# Designing a nanobody against proteic killer suppression protein

The target, proteic killer suppression protein from *Pseudoxanthomonas winnipegensis*: MHITFADAQVRDLCEKSRAAKRHLGDDAAAILHSRLSDLSVAEGIEELPFVISMSGPEKGTIALQDGWLIECTFSSGEPGKPVKGVKIDRIRLHE

The starting nanobody (VHH), 125 residues long: QVQLVETGGGLVQAGGSLRLSCAASGRTSSVKSMAWFRQAPGTEREFVALILSFGGTLYADSVKGRFVISRDNDKNMAYLQMNSLKSEDTAIYYCGALKENIIGGVRPLELYDYWGQGTQVTVSS

This is the structural model for those sequences.
Amino acid sequence: MHITFADAQVRDLCEKSRAAKRHLGDDAAAILHSRLSDLSVAEGIEELPFVISMSGPEKGTIALQDGWLIECTFSSGEPGKPVKGVKIDRIRLHE
Amino acid sequence: QVQLVETGGGLVQAGGSLRLSCAASGRTSSVKSMAWFRQAPGTEREFVALILSFGGTLYADSVKGRFVISRDNDKNMAYLQMNSLKSEDTAIYYCGALKENIIGGVRPLELYDYWGQGTQVTVSS
């Protein structure tokens, strides 16, 4: 599926290994990039090798490590169609 | 404990329709997600459709545009409307339930907390 980012800071964490390691630590950064790789190749949410906690029809969270999580929004375009993309909204610590 | 019972299976001609029902009983307040899976002889049980407690739905590609999942939270029921049925839809259909609004995972069958006994759907050509 296509991956988009809510802002430049989120994009930098997702695309730049050193930025991710500084903000998240080595372990959470590695898991972040593993999750992004799995998202990029998946044709649907049901194919993902990790669990997503859904808080709304399109809103989900993906656990990383050390209390970090990804907030994201999935888009399908139409009901009954494959998921086409995911927007990475935020990467944050669990409250 | 939650018990799930499927009904509505049967024999139908290709191009026809069936509606499956899944009734949940017991501690139904703990049920968040409900789903349909199916298994044909000699194959693994495969995902068909899922509905979250707030109404979000997800479908397998093979049934998109033909099947519609819905639920009635007051009656603790989930439904699968199956339209434009094909011979490859022939299977035992199982209802599954989760205590959480979650999707995905390495072993999706192992994530489900509860299963029904299944109902046979046979589509004749």

The site of interest on the target begins with helical residues I45 and E46 and continues into a largely hydrophobic loop containing L48, P49, F50, V51, I52, S53, M54, G56 and P57. Another loop contributes P79 and G80. Residues are numbered sequentially along each chain, without an antibody numbering scheme.

All structures and binding effects described here come from computation, with no laboratory measurement. Each round mutates the working design, meaning the best sequence so far, and is judged against it. At first this is the starting nanobody, which has no reliably predicted position on the target.

## The CDR3 loop

What happens when N101W puts a large aromatic side chain into the binder's CDR3? The predicted effect is negative, and the mutation is dropped. Neither version can be placed on the target with confidence, so there are no dependable contacts to explain why tryptophan fares worse than asparagine.

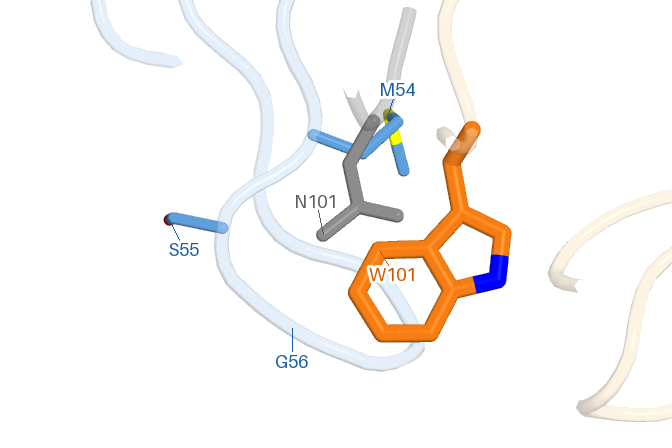
Binder mutation N101W is shown with the old side chain in gray, the new one in orange, and target residues M54, S55 and G56 in blue. Dashes in these pictures mark polar contacts in a single prediction; some don't hold up in repeat predictions, and the text doesn't count them.

How does G104H, further along CDR3, compare? It too has a negative predicted effect, and G104 stays. The binding geometry is uncertain before and after. Histidine needs more room and allows fewer backbone shapes than glycine, but that is only a possible cause.

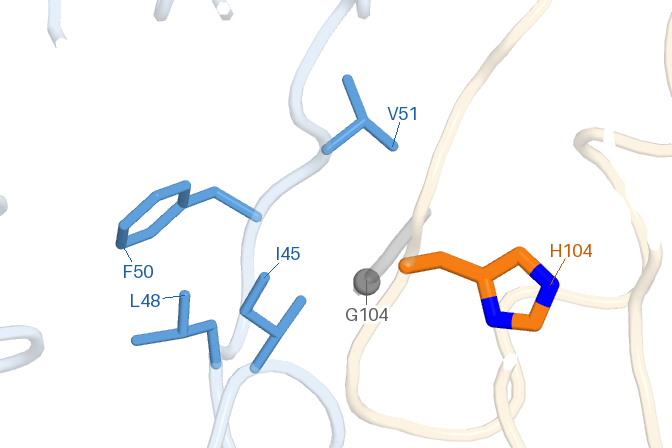
Binder mutation G104H is shown with target residues I45, L48, F50 and V51.

What does N101K do in CDR3? The prediction is negative, leaving the starting sequence as the working design. Lysine replaces a short, neutral amide with a long, positively charged chain. With no trustworthy complex for either sequence, the loss cannot be traced to a particular interaction.

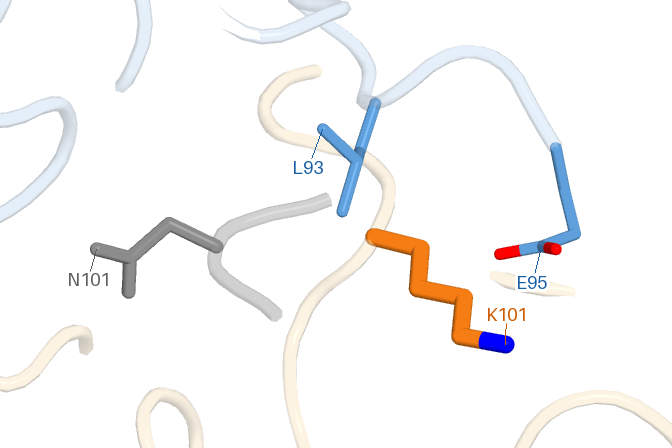
Binder mutation N101K is shown with target residues L93 and E95.

## CDR2, CDR3 and the loop around target M54

What follows when F54Y adds a hydroxyl to an aromatic ring in the binder's CDR2? The predicted effect is positive, and Y54 enters the working design. The complex now has a well-defined arrangement, in which the tyrosine rests against target M54, G56 and P57 and forms a hydrogen bond to the backbone of target G77.

Tyrosine plausibly suits this patch because its flat ring can cover methionine, glycine and proline while its polar tip meets exposed backbone. The contacts of the earlier phenylalanine are unknown, so we cannot tell which of these interactions are new.

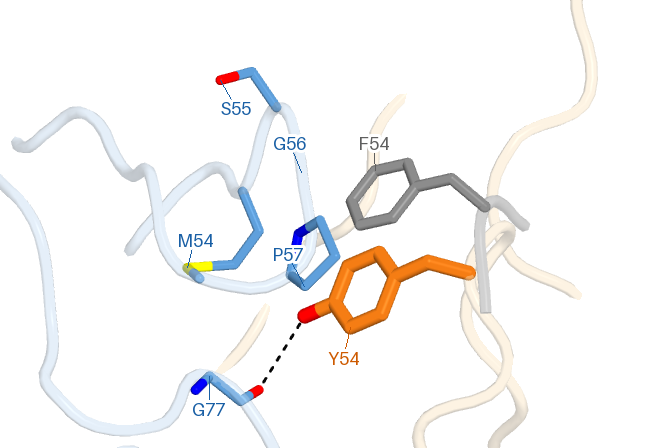
Binder mutation F54Y is shown with target residues M54, S55, G56, P57 and G77.

How does the design respond to Y54Q/I103P, which changes CDR2 and CDR3 together? The predicted effect is strongly negative, and neither mutation is kept. In the working design, binder Y54 covers the patch around target P57. Binder I103 lies against target I45, E46, M54 and P79, and its backbone hydrogen-bonds to that of target I52.

The variant can no longer be placed reliably. Glutamine lacks the aromatic ring, while proline restricts the backbone and has no amide hydrogen to donate. Either could be damaging, and this round does not separate them.

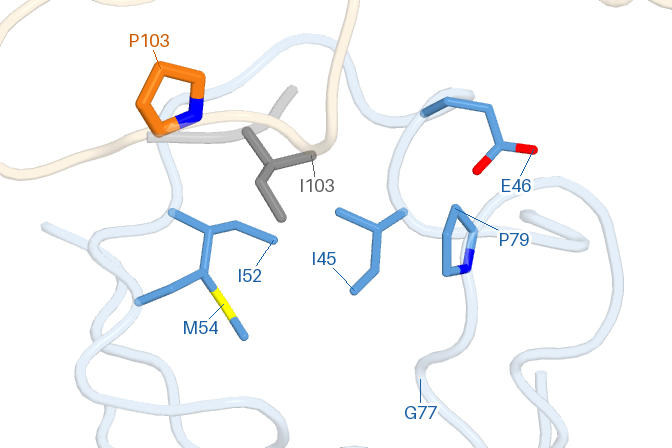
Binder mutation I103P is shown with target residues I45, E46, I52, M54, G77 and P79.

What about N101V, a small hydrophobic replacement in CDR3? Its predicted effect is strongly negative, so N101 remains. The asparagine sits against target M54, and the two residues share a backbone hydrogen bond. With valine, the binding arrangement becomes uncertain.

Valine could in principle make the same backbone bond, which suggests that the side chain matters too. Since tryptophan and lysine also fare worse, a reasonable inference is that asparagine's compact, neutral, polar side chain supports the local loop shape.

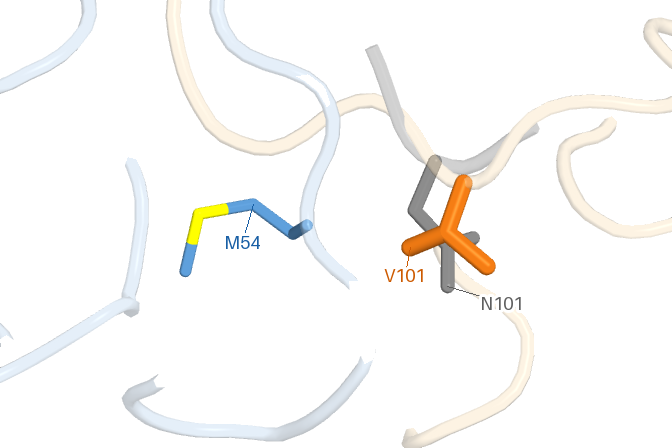
Binder mutation N101V is shown with target residue M54.

Does I102L, which only moves a side-chain branch in CDR3, make a difference? It does: the predicted effect is positive, and L102 is carried forward. Isoleucine contacts target V51, whereas leucine reaches both V51 and S53. Branching further from the backbone probably lets the same amount of hydrophobic material fit better along this stretch of the target.

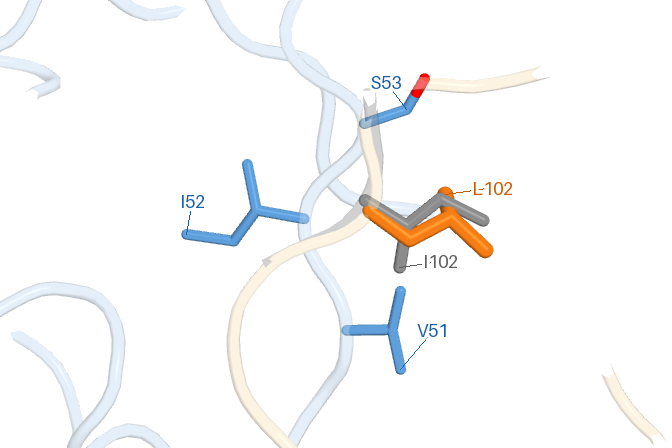
Binder mutation I102L is shown with target residues V51, I52 and S53.

What comes of Y54S, which keeps a hydroxyl in CDR2 on a much shorter side chain? The result is a strongly negative predicted effect, and tyrosine is retained. Binder Y54 spans target M54, G56 and P57 and bonds to the G77 backbone, while the serine variant has no dependable placement. A hydroxyl alone appears insufficient without the ring that supplies surface and reach.

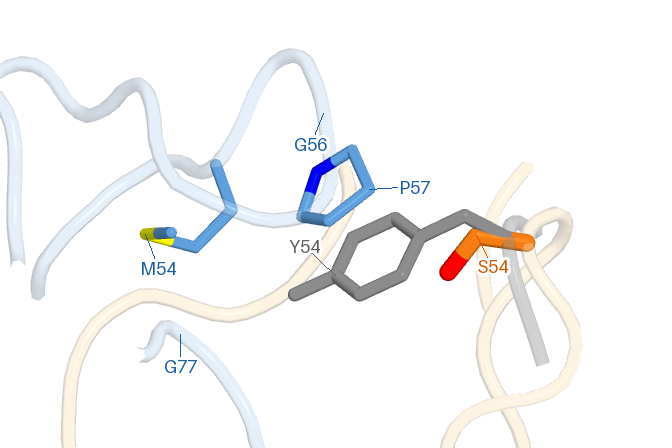
Binder mutation Y54S is shown with target residues M54, G56, P57 and G77.

How does G56P/L102M fare, with proline in CDR2 and methionine in CDR3? The pair is strongly negative in the prediction and is discarded. Beforehand, binder G56 only grazes target P79, and binder L102 lies along target V51 and S53. Afterwards, the complex is too uncertain to read. Proline may distort CDR2, or flexible methionine may fit less well than leucine, but neither is tested alone.

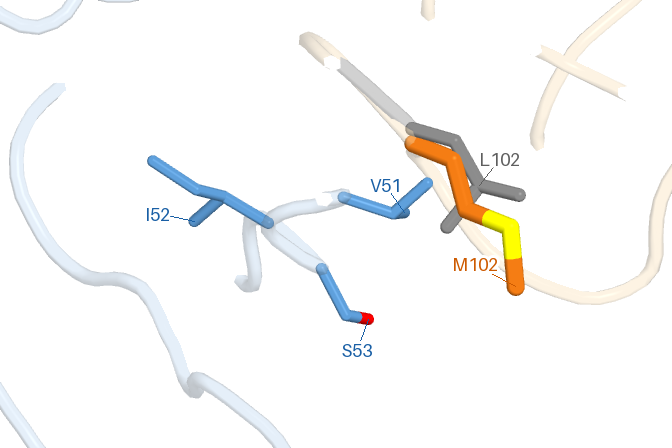
Binder mutation L102M is shown with target residues V51, I52 and S53.

## CDR3 beside target P49, F50 and V51

What is the effect of G105A/P108R, both in CDR3? The predicted effect is strongly positive, and both mutations join the working design. Binder G105 makes backbone hydrogen bonds with target L48 and F50. Alanine keeps only the bond to F50, but now nestles against target P49 and F50. Binder P108 has no consistent contact, and its arginine replacement just brushes target V51.

The rest of CDR3 adjusts as well. Binder I103 gains packing against target I52 and loses it against E46, while binder L102 gives up target V51. Binder N101 loses a hydrogen bond to the target M54 backbone, although the bond between their two backbones remains.

Alanine's methyl group seems well suited to the nonpolar rings of proline and phenylalanine, and removing the binder's proline may let CDR3 settle differently. Because the mutations arrive together, the gain belongs to the pair.

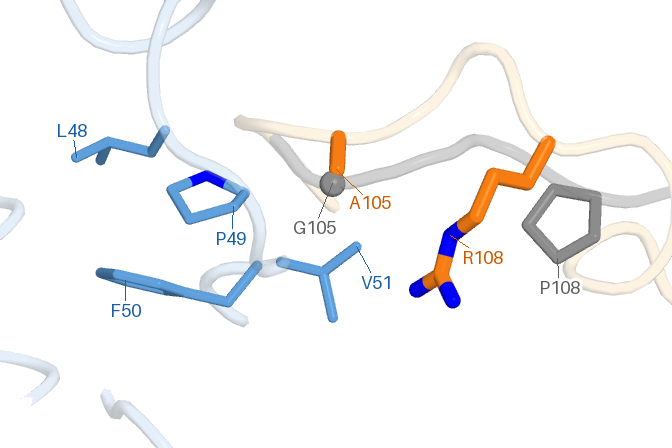
Binder mutations G105A/P108R are shown with target residues L48, P49, F50 and V51.

Where does R107H leave the design? The predicted effect is about neutral, and R107 stays. Neither arginine nor histidine at this CDR3 position touches the target consistently, which probably explains the tolerance. Binder L58 loses its contact with target E46, at no evident net cost.

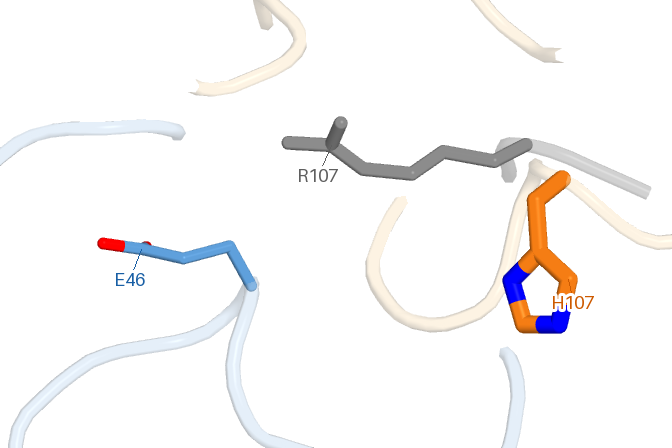
Binder mutation R107H is shown with target residue E46.

What if L102P/A105G introduces a proline into CDR3 and restores the earlier glycine? This has a strongly negative predicted effect, so the working design is unchanged. Binder L102 normally meets target S53, and binder A105 sits against target P49 and F50 while bonding to the F50 backbone. No reliable arrangement emerges for the variant.

The proline falls between binder N101 and I103, both of which pair with the target's backbone, and might disrupt that alignment. Glycine also removes the methyl group at position 105. The share of each mutation is unknown.

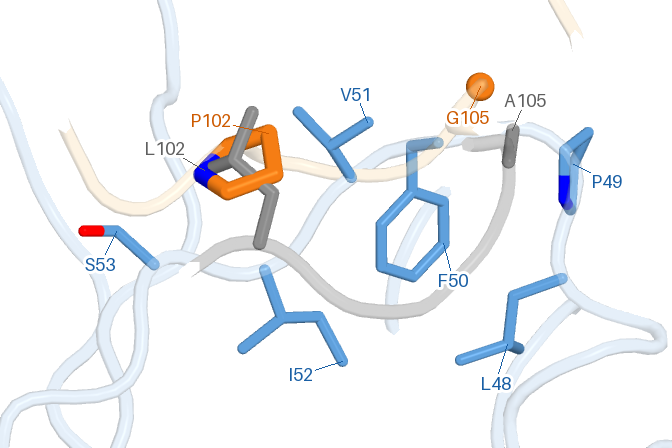
Binder mutations L102P/A105G are shown with target residues L48 through S53.

## Around target S53, P57 and P79

What results from G56V/N101M, which places hydrophobic side chains in CDR2 and CDR3? The prediction is strongly negative, and both are left behind. Binder position 56 trades a faint contact with target P79 for an equally faint one with P57. Binder M101 preserves asparagine's packing and backbone hydrogen bond with target M54.

Other contacts shift. Binder Y54 leaves target M54 and gains packing and a backbone hydrogen bond at target S55. Binder L52 picks up target M54, and binder L58 loses target E46. This suggests a less favorable seating of CDR2, but the contacts do not clearly explain so large a loss or identify the mutation responsible.

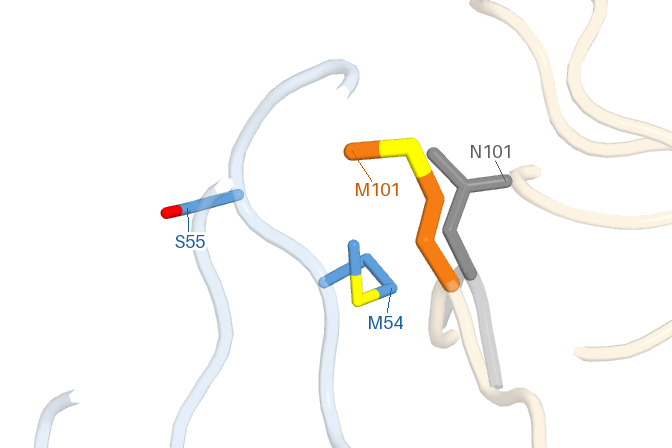
Binder mutation N101M is shown with target residues M54 and S55.

Does it matter if E100D shortens an acidic side chain in CDR3? The prediction is essentially unchanged, and E100 is kept. Both residues make only glancing contact with target S53. With the charge preserved, side-chain length seems to matter little at this edge of the interface.

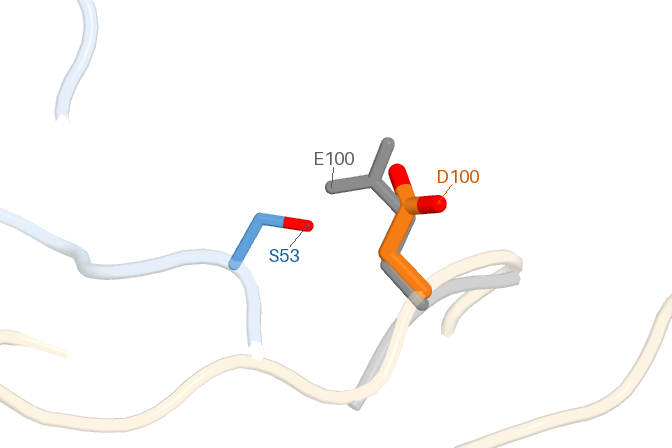
Binder mutation E100D is shown with target residue S53.

How does Y54G in CDR2 turn out? Its predicted effect is negative, and Y54 remains. In the current working design, the tyrosine covers target M54, G56 and P57, and its hydrogen bond now goes to the backbone of target G56. Glycine makes no lasting contact. Binder L52 comes into contact with target M54, but apparently cannot make up for the missing tyrosine.

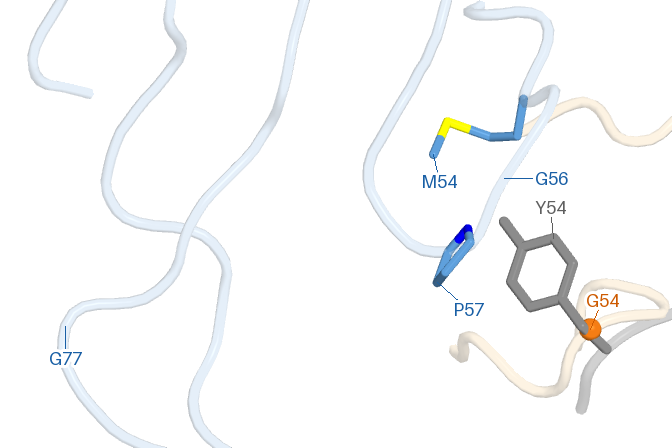
Binder mutation Y54G is shown with target residues M54, G56, P57 and G77.

What changes when T57S removes a methyl group from CDR2? The predicted effect is roughly neutral, so the working design retains T57. Threonine skims target P79 and G80, while serine skims only P79. Such light contact suggests that the methyl group contributes little.

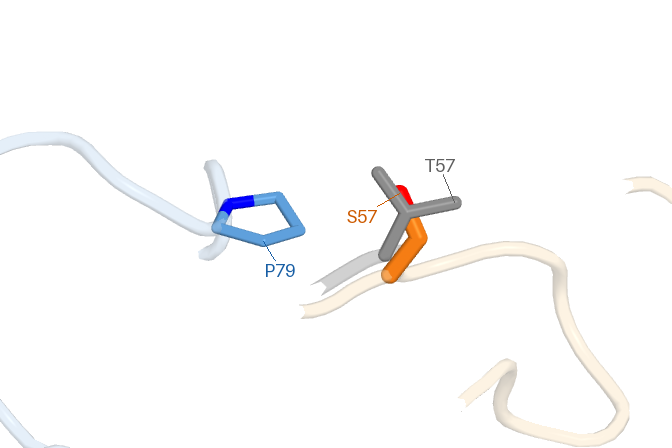
Binder mutation T57S is shown with target residue P79.

## The patches at target P49 and P57

What does V106S do by making a CDR3 position smaller and more polar? The predicted effect is negative, and valine stays. Binder V106 only lightly meets target V51, and serine lightly meets both E46 and V51. However, neighboring binder A105 loses its packing against target P49. Valine may therefore help position its neighbor, even though its own contact is slight.

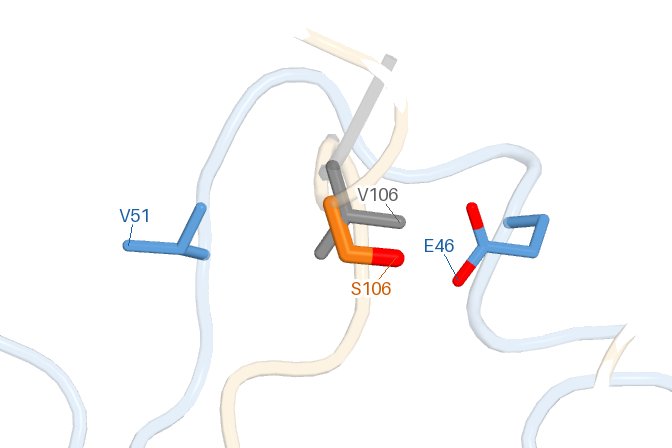
Binder mutation V106S is shown with target residues E46 and V51.

How does Y54F/A105L perform, making both CDR2 and CDR3 more hydrophobic? The pair has a negative predicted effect and is not adopted. Binder F54 still covers target M54, G56 and P57, but lacks tyrosine's hydrogen bond to the G56 backbone. Binder L105 keeps alanine's contacts with target P49 and F50, including the backbone bond, and reaches no new partner. Binder L52 gains contact with target M54.

The missing hydroxyl is a plausible cause, since F54Y alone is favorable in the starting sequence. Leucine is never tested alone, so its contribution remains open.

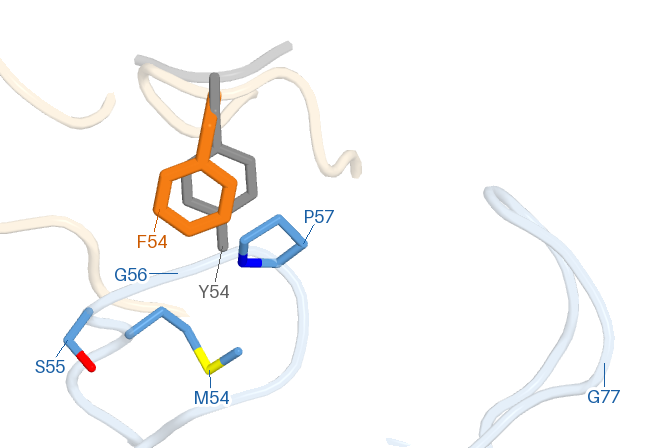
Binder mutation Y54F is shown with target residues M54, S55, G56, P57 and G77.

## The whole interface

The best design carries F54Y/I102L/G105A/P108R. Relative to the start, the combined predicted effect is strongly positive, and the interface is modelled with confidence.

Its sequence is: QVQLVETGGGLVQAGGSLRLSCAASGRTSSVKSMAWFRQAPGTEREFVALILSYGGTLYADSVKGRFVISRDNDKNMAYLQMNSLKSEDTAIYYCGALKENLIGAVRRLELYDYWGQGTQVTVSS

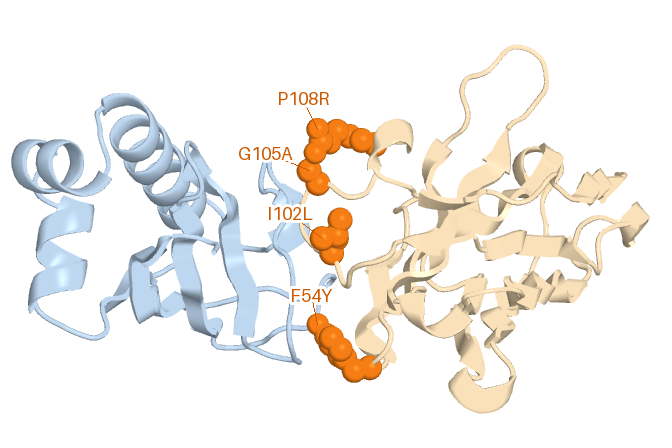
The final complex is shown with the target in pale blue, the binder in pale orange, and the side chains changed by F54Y/I102L/G105A/P108R as orange spheres.

The predictions favor a CDR3 that pairs its backbone with the target's hydrophobic loop. Binder N101, I103 and A105 hydrogen-bond to target M54, I52 and F50, respectively. Asparagine is preferred at 101, and the side chains that follow are nonpolar: binder L102 meets target S53, I103 fits against target I45, I52 and M54, and A105 rests on target P49 and F50. The support for alanine comes jointly with R108. Binder L58 and L111 add contacts with target E46 and V51, though neither position is varied.

In CDR2, the predictions favor tyrosine at binder position 54, with a ring to cover target M54, G56 and P57 and a hydroxyl to reach nearby backbone. Peripheral binder positions 57, 100 and 107 tolerate the replacements tried, without gain.

The predictions argue against removing the binder's ring at 54, replacing N101, putting histidine in place of G104, or exchanging V106 for serine. Proline at binder positions 56, 102 and 103 also looks risky, although each is seen only alongside another mutation.